# Nanobody designs against a bacterial Ig-like domain-containing protein

Target, a bacterial Ig-like domain-containing protein: MKNNLRLAWLPLAFFLLLASSTLWSADLVTGKWNCSGKGPDDEDVQFVLDLKQSGEKVTGTLTVGDDTYDISDGSIQGNSLELVTDIKGNHYVSTAIVESHKITASWKNDGGQTGHWEGEKTN

Starting nanobody (both chains are numbered sequentially): DVQLQESGGGSVQAGGSLTLSCTASGLTDDYIFLGWYRQAPGKERELIATIDRDGTTIYKDSVQGRFIITRDNTGDNTKSTVTLQMNRLKPEDTAVYYCNTWRFGYIDHTWGQGTRVTVSS

This is the structural model for those sequences.
Amino acid sequence: MKNNLRLAWLPLAFFLLLASSTLWSADLVTGKWNCSGKGPDDEDVQFVLDLKQSGEKVTGTLTVGDDTYDISDGSIQGNSLELVTDIKGNHYVSTAIVESHKITASWKNDGGQTGHWEGEKTN
Amino acid sequence: DVQLQESGGGSVQAGGSLTLSCTASGLTDDYIFLGWYRQAPGKERELIATIDRDGTTIYKDSVQGRFIITRDNTGDNTKSTVTLQMNRLKPEDTAVYYCNTWRFGYIDHTWGQGTRVTVSS
Repeated sequence: MKNNLRLAWLPLAFFLLLASSTLWSADLVTGKWNCSGKGPDDEDVQFVLDLKQSGEKVTGTLTVGDDTYDISDGSIQGNSLELVTDIKGNHYVSTAIVESHKITASWKNDGGQTGHWEGEKTN
Repeated sequence: DVQLQESGGGSVQAGGSLTLSCTASGLTDDYIFLGWYRQAPGKERELIATIDRDGTTIYKDSVQGRFIITRDNTGDNTKSTVTLQMNRLKPEDTAVYYCNTWRFGYIDHTWGQGTRVTVSS
């Protein structure tokens, strides 16, 4: 039996389908998240993340009040989430720890300011 | 190239403390975060703490208040030492602990070789 994929159906099993197997990208982040933190002027900020995970790629939007911004870049590896957003001309990068219904994150912007935010999943 | 070297692992009884250390070299300005991951037997590797260049930290809930990550960037921006002080250790903290860094905005993670921590009841 060769390891050349054409595929059999036979016992996939083994088949390593490998391979397939596939899959191990648990989806930790897809959904809406109610988030809060401090902005660069130490102001309280509330926002919603509407995220979608596909493999290690994360996409979506961030909404503050009536303004919605695209996630410029996003990735997840294990429970480590990274998000990049541009908000009103400012470039923000967040690194975050994702747990079942909670995100805890640190952000930094181009000006060297830093802060924290956290989010709770709303389903 | 970025290189990471962990040390400080070992065996300890529950309730004890250990300090892990990681020396990082070859850093450029876009390696902002340093972190500790762990992998317990039969589990996936998980991020438990990060610290940025300015000392801002985040922690996984299960280690918050028991583990303290600190970072020393003495002198040169190309080198850092990162420490994980682990207090009130529990058997569930048994894992291989890895130091990690990544480039800002990229999926370019760099890993150390790991250091084993065993906590016995």

All structures here are predicted, and every statement about binding is computed from them rather than measured.

## 1. Ile107His

The predicted interaction between the target and the Ile107His variant benefits greatly. In the binder's CDR3, Ile107 rests against target Ser75; histidine keeps that contact and adds a hydrogen bond, probably suiting the serine hydroxyl better than a hydrocarbon does. Elsewhere, binder Lys60, Phe104 and His109 gain contacts with target Glu99, Glu82 and Gln77, respectively, while binder Ile32 leaves target Lys108 and binder Tyr37 loses its hydrogen bond to target Ser80. This design becomes the running best.

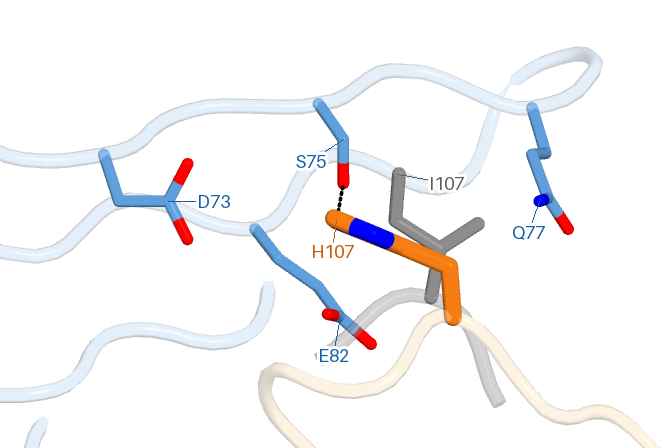
Ile107His near target Asp73, Ser75, Gln77 and Glu82, with the old side chain in gray, the new one in orange and target residues in blue. Each close-up shows one of several predicted models, with close polar atoms joined by dashes; the description keeps to bonds found in a majority of the models.

## 2. Tyr59Gly

It would seem that Tyr59Gly leaves predicted affinity for the target much lower. Tyr59, in CDR2, only grazes target Ile97 and Thr104, and glycine still brushes Ile97. Binder His109 loses its hydrogen bond to target Gln77, while binder Ile32 regains target Lys108. These shifts hardly explain so large a loss; flexible glycine may loosen the segment carrying the binder's interface residues Ile58 and Lys60. Tyr59 is retained.

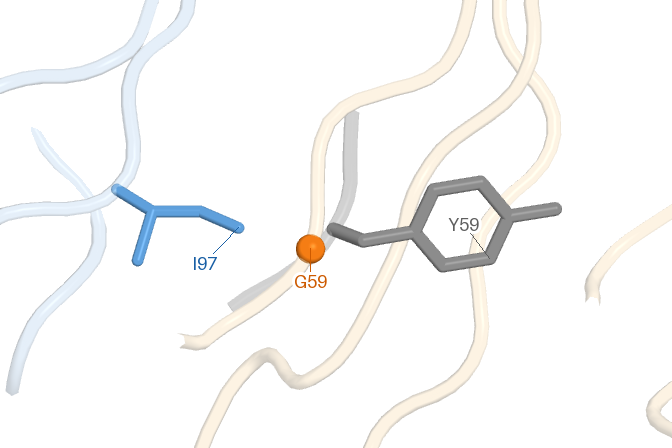
Tyr59Gly beside target Ile97.

## 3. Asp52Ala

With Asp52Ala, the computed affinity of the binder for the target falls. Asp52, in CDR2, has no stable target contact, and alanine merely skims target Thr114. Binder Asp54 and Thr56 gain hydrogen bonds to that threonine, while binder His107 loses its packing against target Ser75. The contacts offer no clear explanation, although aspartate may help shape the loop or complement the nearby target Lys108. The running best stands.

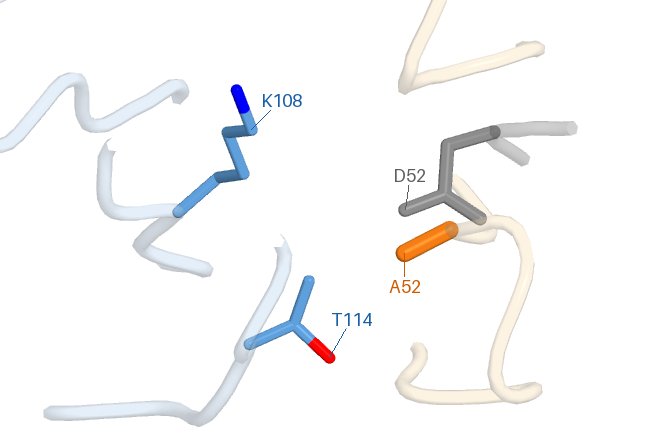
Asp52Ala with target Lys108 and Thr114.

## 4. Ile32Asn/Phe104Trp/His107Thr

The modelled interaction between the target and the Ile32Asn/Phe104Trp/His107Thr variant suffers. Position 32, in CDR1, makes only glancing contact with target Lys108 as either residue. In CDR3, Trp104 keeps the phenylalanine's contact with target Val93 and trades Glu82 for Val84. Thr107 gives up the histidine's hydrogen bond and packing at target Ser75, only brushing target Glu56 and Gln77. That loss is a plausible cause, but the three changes cannot be separated, and none is carried forward.

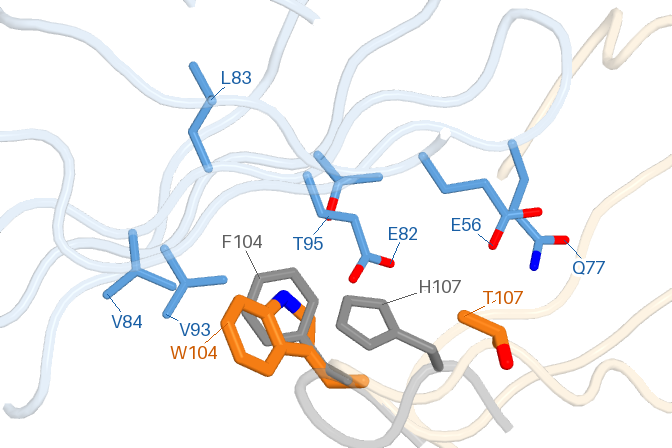
Phe104Trp and His107Thr among target residues including Gln77, Glu82, Val84 and Val93.

## 5. Phe33Ile/Asp54Thr

Phe33Ile/Asp54Thr appears to leave predicted affinity lower. The ring of Phe33, in CDR1, lies against target Thr95, whereas the smaller isoleucine makes only marginal contact with Thr95 and Ser106. In CDR2, neutral Thr54 cannot keep the aspartate's salt bridge to target Lys108 and just reaches Thr114. Either the lost packing or the lost charge pair could be responsible, and both changes are dropped.

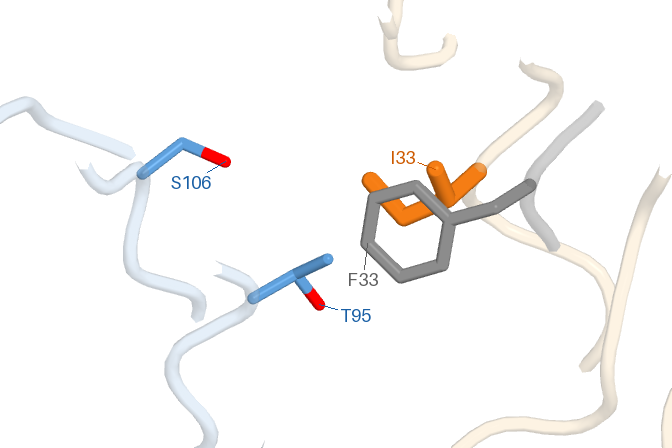
Phe33Ile next to target Thr95 and Ser106.

## 6. Asp52Gly/Trp102Phe

With Asp52Gly/Trp102Phe, the binder's expected affinity falls. Position 52 has no lasting target contact before or after. In CDR3, Trp102 hydrogen-bonds to target Glu82; phenylalanine lies against that glutamate but has no ring NH to donate. Binder Asp54 gains a hydrogen bond to target Thr114, and binder Asp61 loses packing against target Lys102. The missing donor may matter, but removing Asp52 was already unfavorable in design 3. The running best is unchanged.

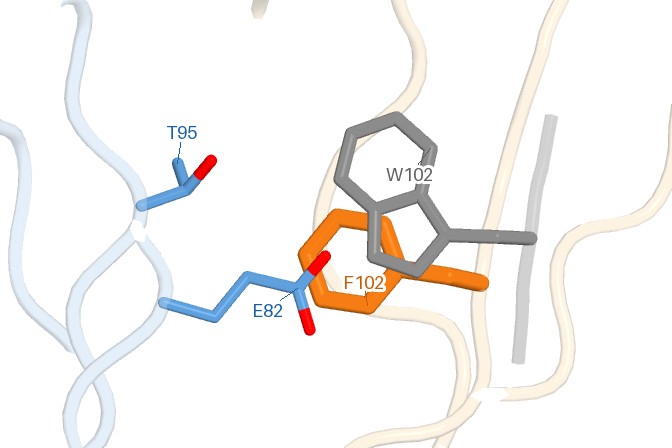
Trp102Phe with target Glu82 and Thr95.

## 7. Leu34Met/Arg53Asp

The predicted interaction between the target and the Leu34Met/Arg53Asp variant benefits. Neither leucine nor methionine at CDR1 position 34 engages the target consistently. Arg53, in CDR2, also lacks a stable contact, but aspartate forms a salt bridge with target Lys108. Binder Asp52 now lies against that lysine too, and binder Thr56 gains a hydrogen bond to target Thr114.

Reversing the charge creates a run of three aspartates, 52 to 54, beside a positive side chain. This is the likelier source of the gain, although a contribution from Met34 cannot be excluded. Both changes enter the running best.

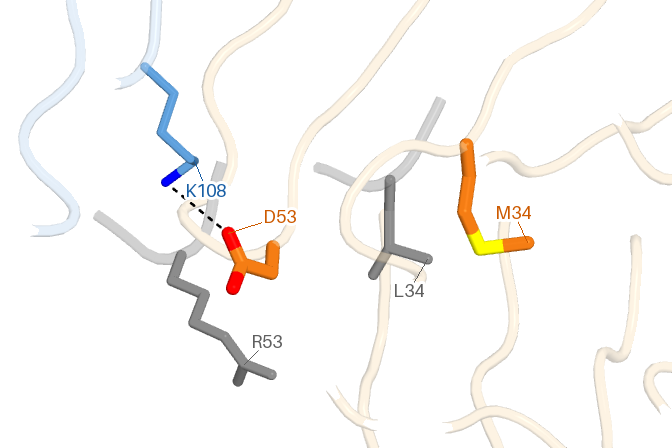
Leu34Met and Arg53Asp, shown with target Lys108.

## 8. Thr50Gln/Asp52Asn/His109Tyr

It would seem that Thr50Gln/Asp52Asn/His109Tyr leaves computed affinity lower. In CDR2, Gln50 turns a faint contact with target Thr95 into a hydrogen bond. In CDR3, Tyr109 settles against target Gln77, which histidine only grazes. Neutral Asn52, however, loses the aspartate's packing and salt bridge with target Lys108, and binder Asp54 loses its bridge as well. Binder Thr56 and Ile58 also lose packing against target His116 and Thr95, respectively. Weaker charge pairing may outweigh the new contacts, though no change is isolated. None is kept.

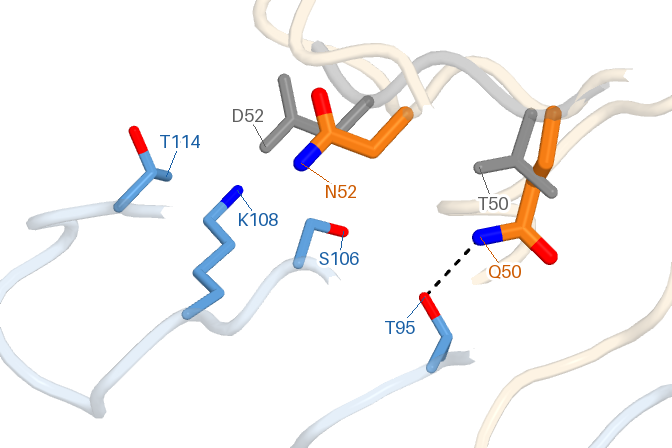
Thr50Gln and Asp52Asn near target Thr95, Ser106, Lys108 and Thr114.

## 9. Asp54His/Ile58Phe/Tyr106His

With Asp54His/Ile58Phe/Tyr106His, modelled affinity falls sharply. His54 loses the salt bridge to target Lys108. Ile58, in CDR2, nestles among target Thr95, Ala96, Ile97, Thr104, Ala105 and Ser106, whereas phenylalanine meets Glu99, Lys102 and Thr104 as the binder shifts position. In CDR3, His106 brushes target Ser80, where tyrosine has no persistent contact.

The shifted binder also loses the contacts of its Asp52, Thr56 and Thr57 with target Lys108, Thr114 and His116, respectively. The ring may fit the isoleucine's site poorly, but the other changes could share the blame. The running best stands.

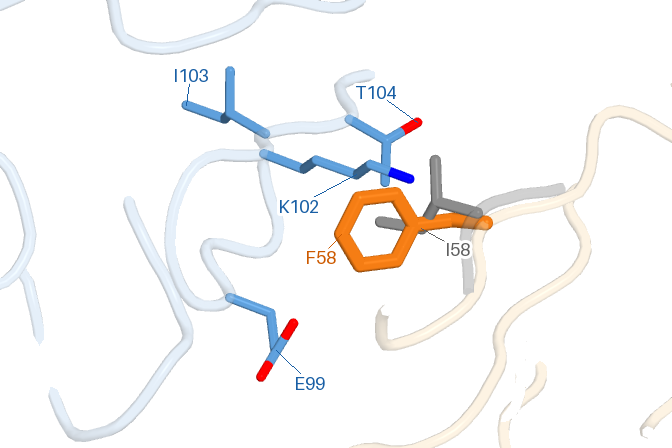
Ile58Phe near target Glu99, Lys102 and Thr104, with the old binder laid onto the new pose.

## 10. His107Ile

The predicted interaction suffers in the His107Ile variant, which restores the starting residue. In the running best, His107 only skims target Ser75 and Gln77. Isoleucine sits more firmly against both, while binder Ile58 loses contact with target Thr95. The local contacts do not explain the decline, but it agrees with design 1 in suggesting that this polar patch prefers histidine, which is retained.

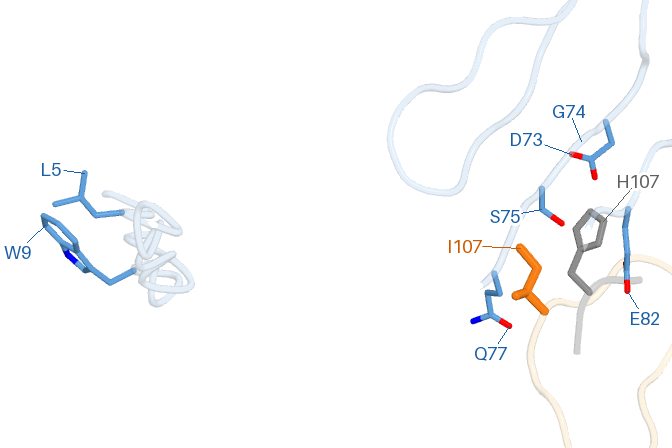
His107Ile among target residues including Asp73, Ser75, Gln77 and Glu82.

## 11. Asp54Trp/Ile58His

Asp54Trp/Ile58His would seem to leave predicted affinity far lower. The variant cannot be placed reliably on the target, so its contacts are unknown. It removes both the charge that pairs with target Lys108 and the branched hydrocarbon seated between target Ile97 and Thr104. As in design 9, putting rings at both CDR2 positions appears to disrupt binding in the model, and their separate effects remain unresolved. Both changes are discarded.

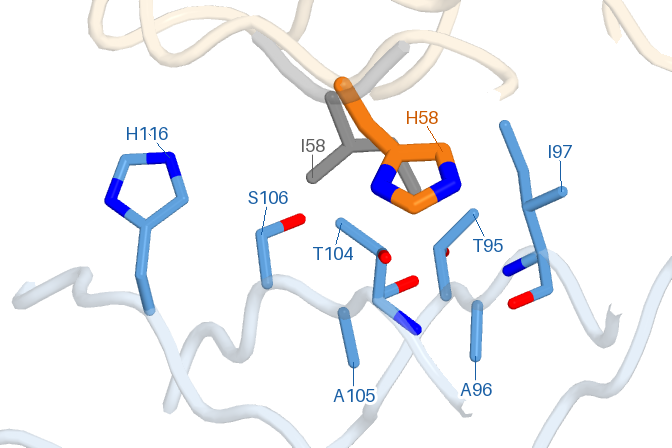
Ile58His near target Thr95, Ile97, Thr104 and Ser106, with the variant laid onto the earlier design's pose.

## 12. Asp52Glu

With Asp52Glu, the computed affinity of the binder falls. Glutamate keeps the salt bridge to target Lys108 and adds a hydrogen bond to target Ser106, and the backbone of binder Gly105 gains one to target Glu82. However, position 52 no longer packs against the lysine, and binder Thr56 loses its hydrogen bond to target Thr114. Charge alone appears insufficient, and the shorter side chain may fit the loop better. Asp52 stays.

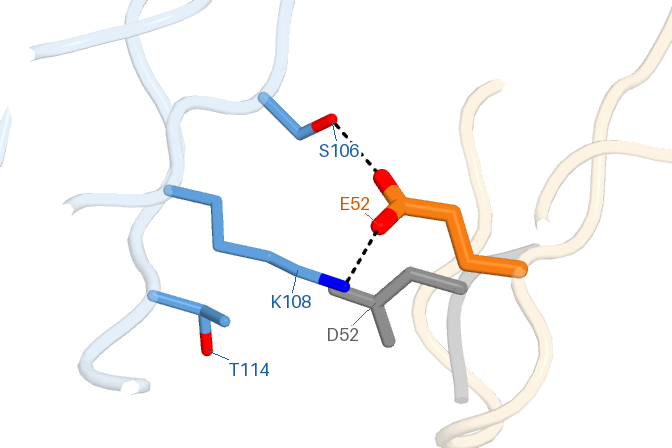
Asp52Glu with target Ser106, Lys108 and Thr114.

## 13. Asp53Glu

The modelled interaction between the target and the Asp53Glu variant suffers. Glutamate preserves the salt bridge to target Lys108 and also lies against it, but binder Asp52 loses its own packing there. This exchange does not clearly explain the result; the longer, more flexible side chain may cost more to hold in place. Asp53 is retained.

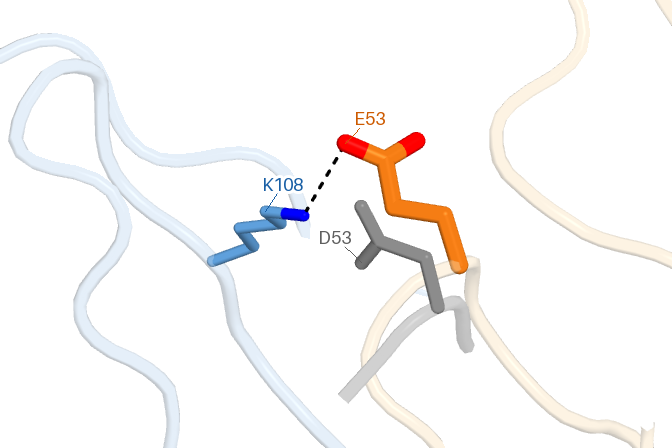
Asp53Glu beside target Lys108.

## 14. Phe104Arg

Phe104Arg appears to leave expected affinity lower. The CDR3 phenylalanine covers target Val93, whereas arginine abandons it for a salt bridge with target Asp110. Binder Asp52 also loses packing against target Lys108. A probably solvent-exposed charge pair seems a poor substitute for burying a hydrophobic surface. The running best is unchanged.

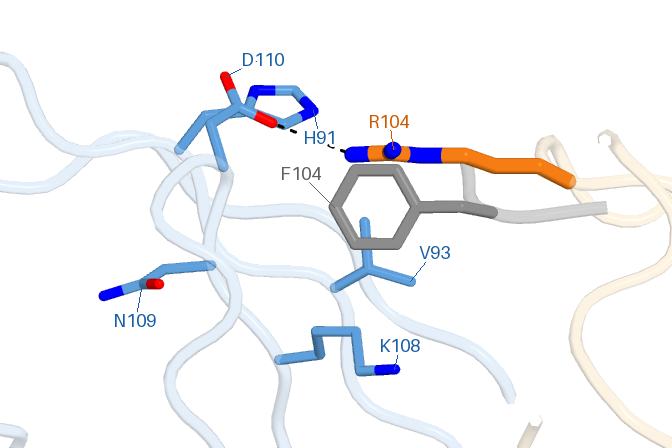
Phe104Arg near target His91, Val93, Lys108 and Asp110.

## 15. Thr57Ala/Phe104Trp/Gly105Glu

With Thr57Ala/Phe104Trp/Gly105Glu, the predicted affinity of the binder rises. In CDR2, Ala57 keeps the hydrogen bond to target His116, which is made through the backbone. Trp104 extends the phenylalanine's contact with target Val93 to Val84 and His91, and its CDR3 neighbor Glu105 just reaches target Asp73, where glycine has no stable contact. Binder Phe33 gains target Val93 and Ser94, and Asp53 takes over from Asp52 in packing against target Lys108.

Broader aromatic coverage is a plausible cause, but Trp104 is never tested alone and also occurs in the less favorable design 4, which lacks His107. All three changes are carried forward.

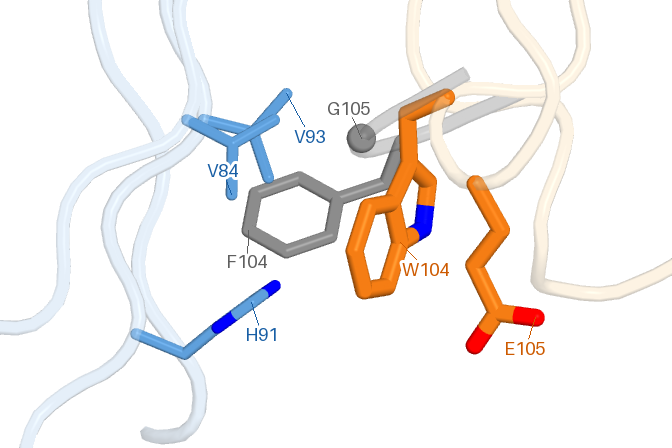
Phe104Trp and Gly105Glu with target Val84, His91 and Val93, the old binder laid onto the new pose.

## Final design

Design 15 is the best overall, combining Leu34Met/Arg53Asp/Thr57Ala/Phe104Trp/Gly105Glu/Ile107His. Its interface is modelled with confidence, and its predicted binding is far stronger than that of the starting nanobody.

Final sequence: DVQLQESGGGSVQAGGSLTLSCTASGLTDDYIFMGWYRQAPGKERELIATIDDDGTAIYKDSVQGRFIITRDNTGDNTKSTVTLQMNRLKPEDTAVYYCNTWRWEYHDHTWGQGTRVTVSS

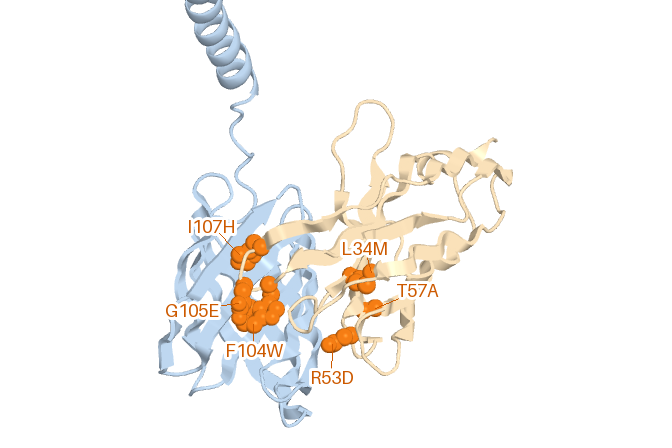
The final complex, with the target in pale blue, the binder in pale orange and side chains that differ from the start as orange spheres.

## What the predictions favor

The target offers a face made mostly of β-strands. Near target Lys108, the predictions favor short acidic side chains at binder positions 52 to 54. In the final model, Asp53 and Asp54 pair with the lysine, while Asp52 and Thr56 hydrogen-bond to target Thr114.

Toward the middle of the face, they favor isoleucine at binder position 58, against target Thr95 to Ile97, Thr104 and Ala105, and aromatic rings at 33 and 104, covering target Val93 and its neighbors. The polar patch around target Asp73, Ser75 and Glu82 suits His107, which finally hydrogen-bonds to both acids, supported by Trp102 and His109 at Glu82. Binder framework residues supply further contacts, untested by substitution: Tyr37 and Leu47 around target Asn79 and Ser80, Lys60 with target Glu99, and Asp61 with target Lys102.

Single changes argue against glycine at binder position 59, alanine at 52, glutamate at 52 or 53, arginine at 104 and isoleucine at 107. Combined changes also caution against removing the charge at 54 or placing a ring at 58.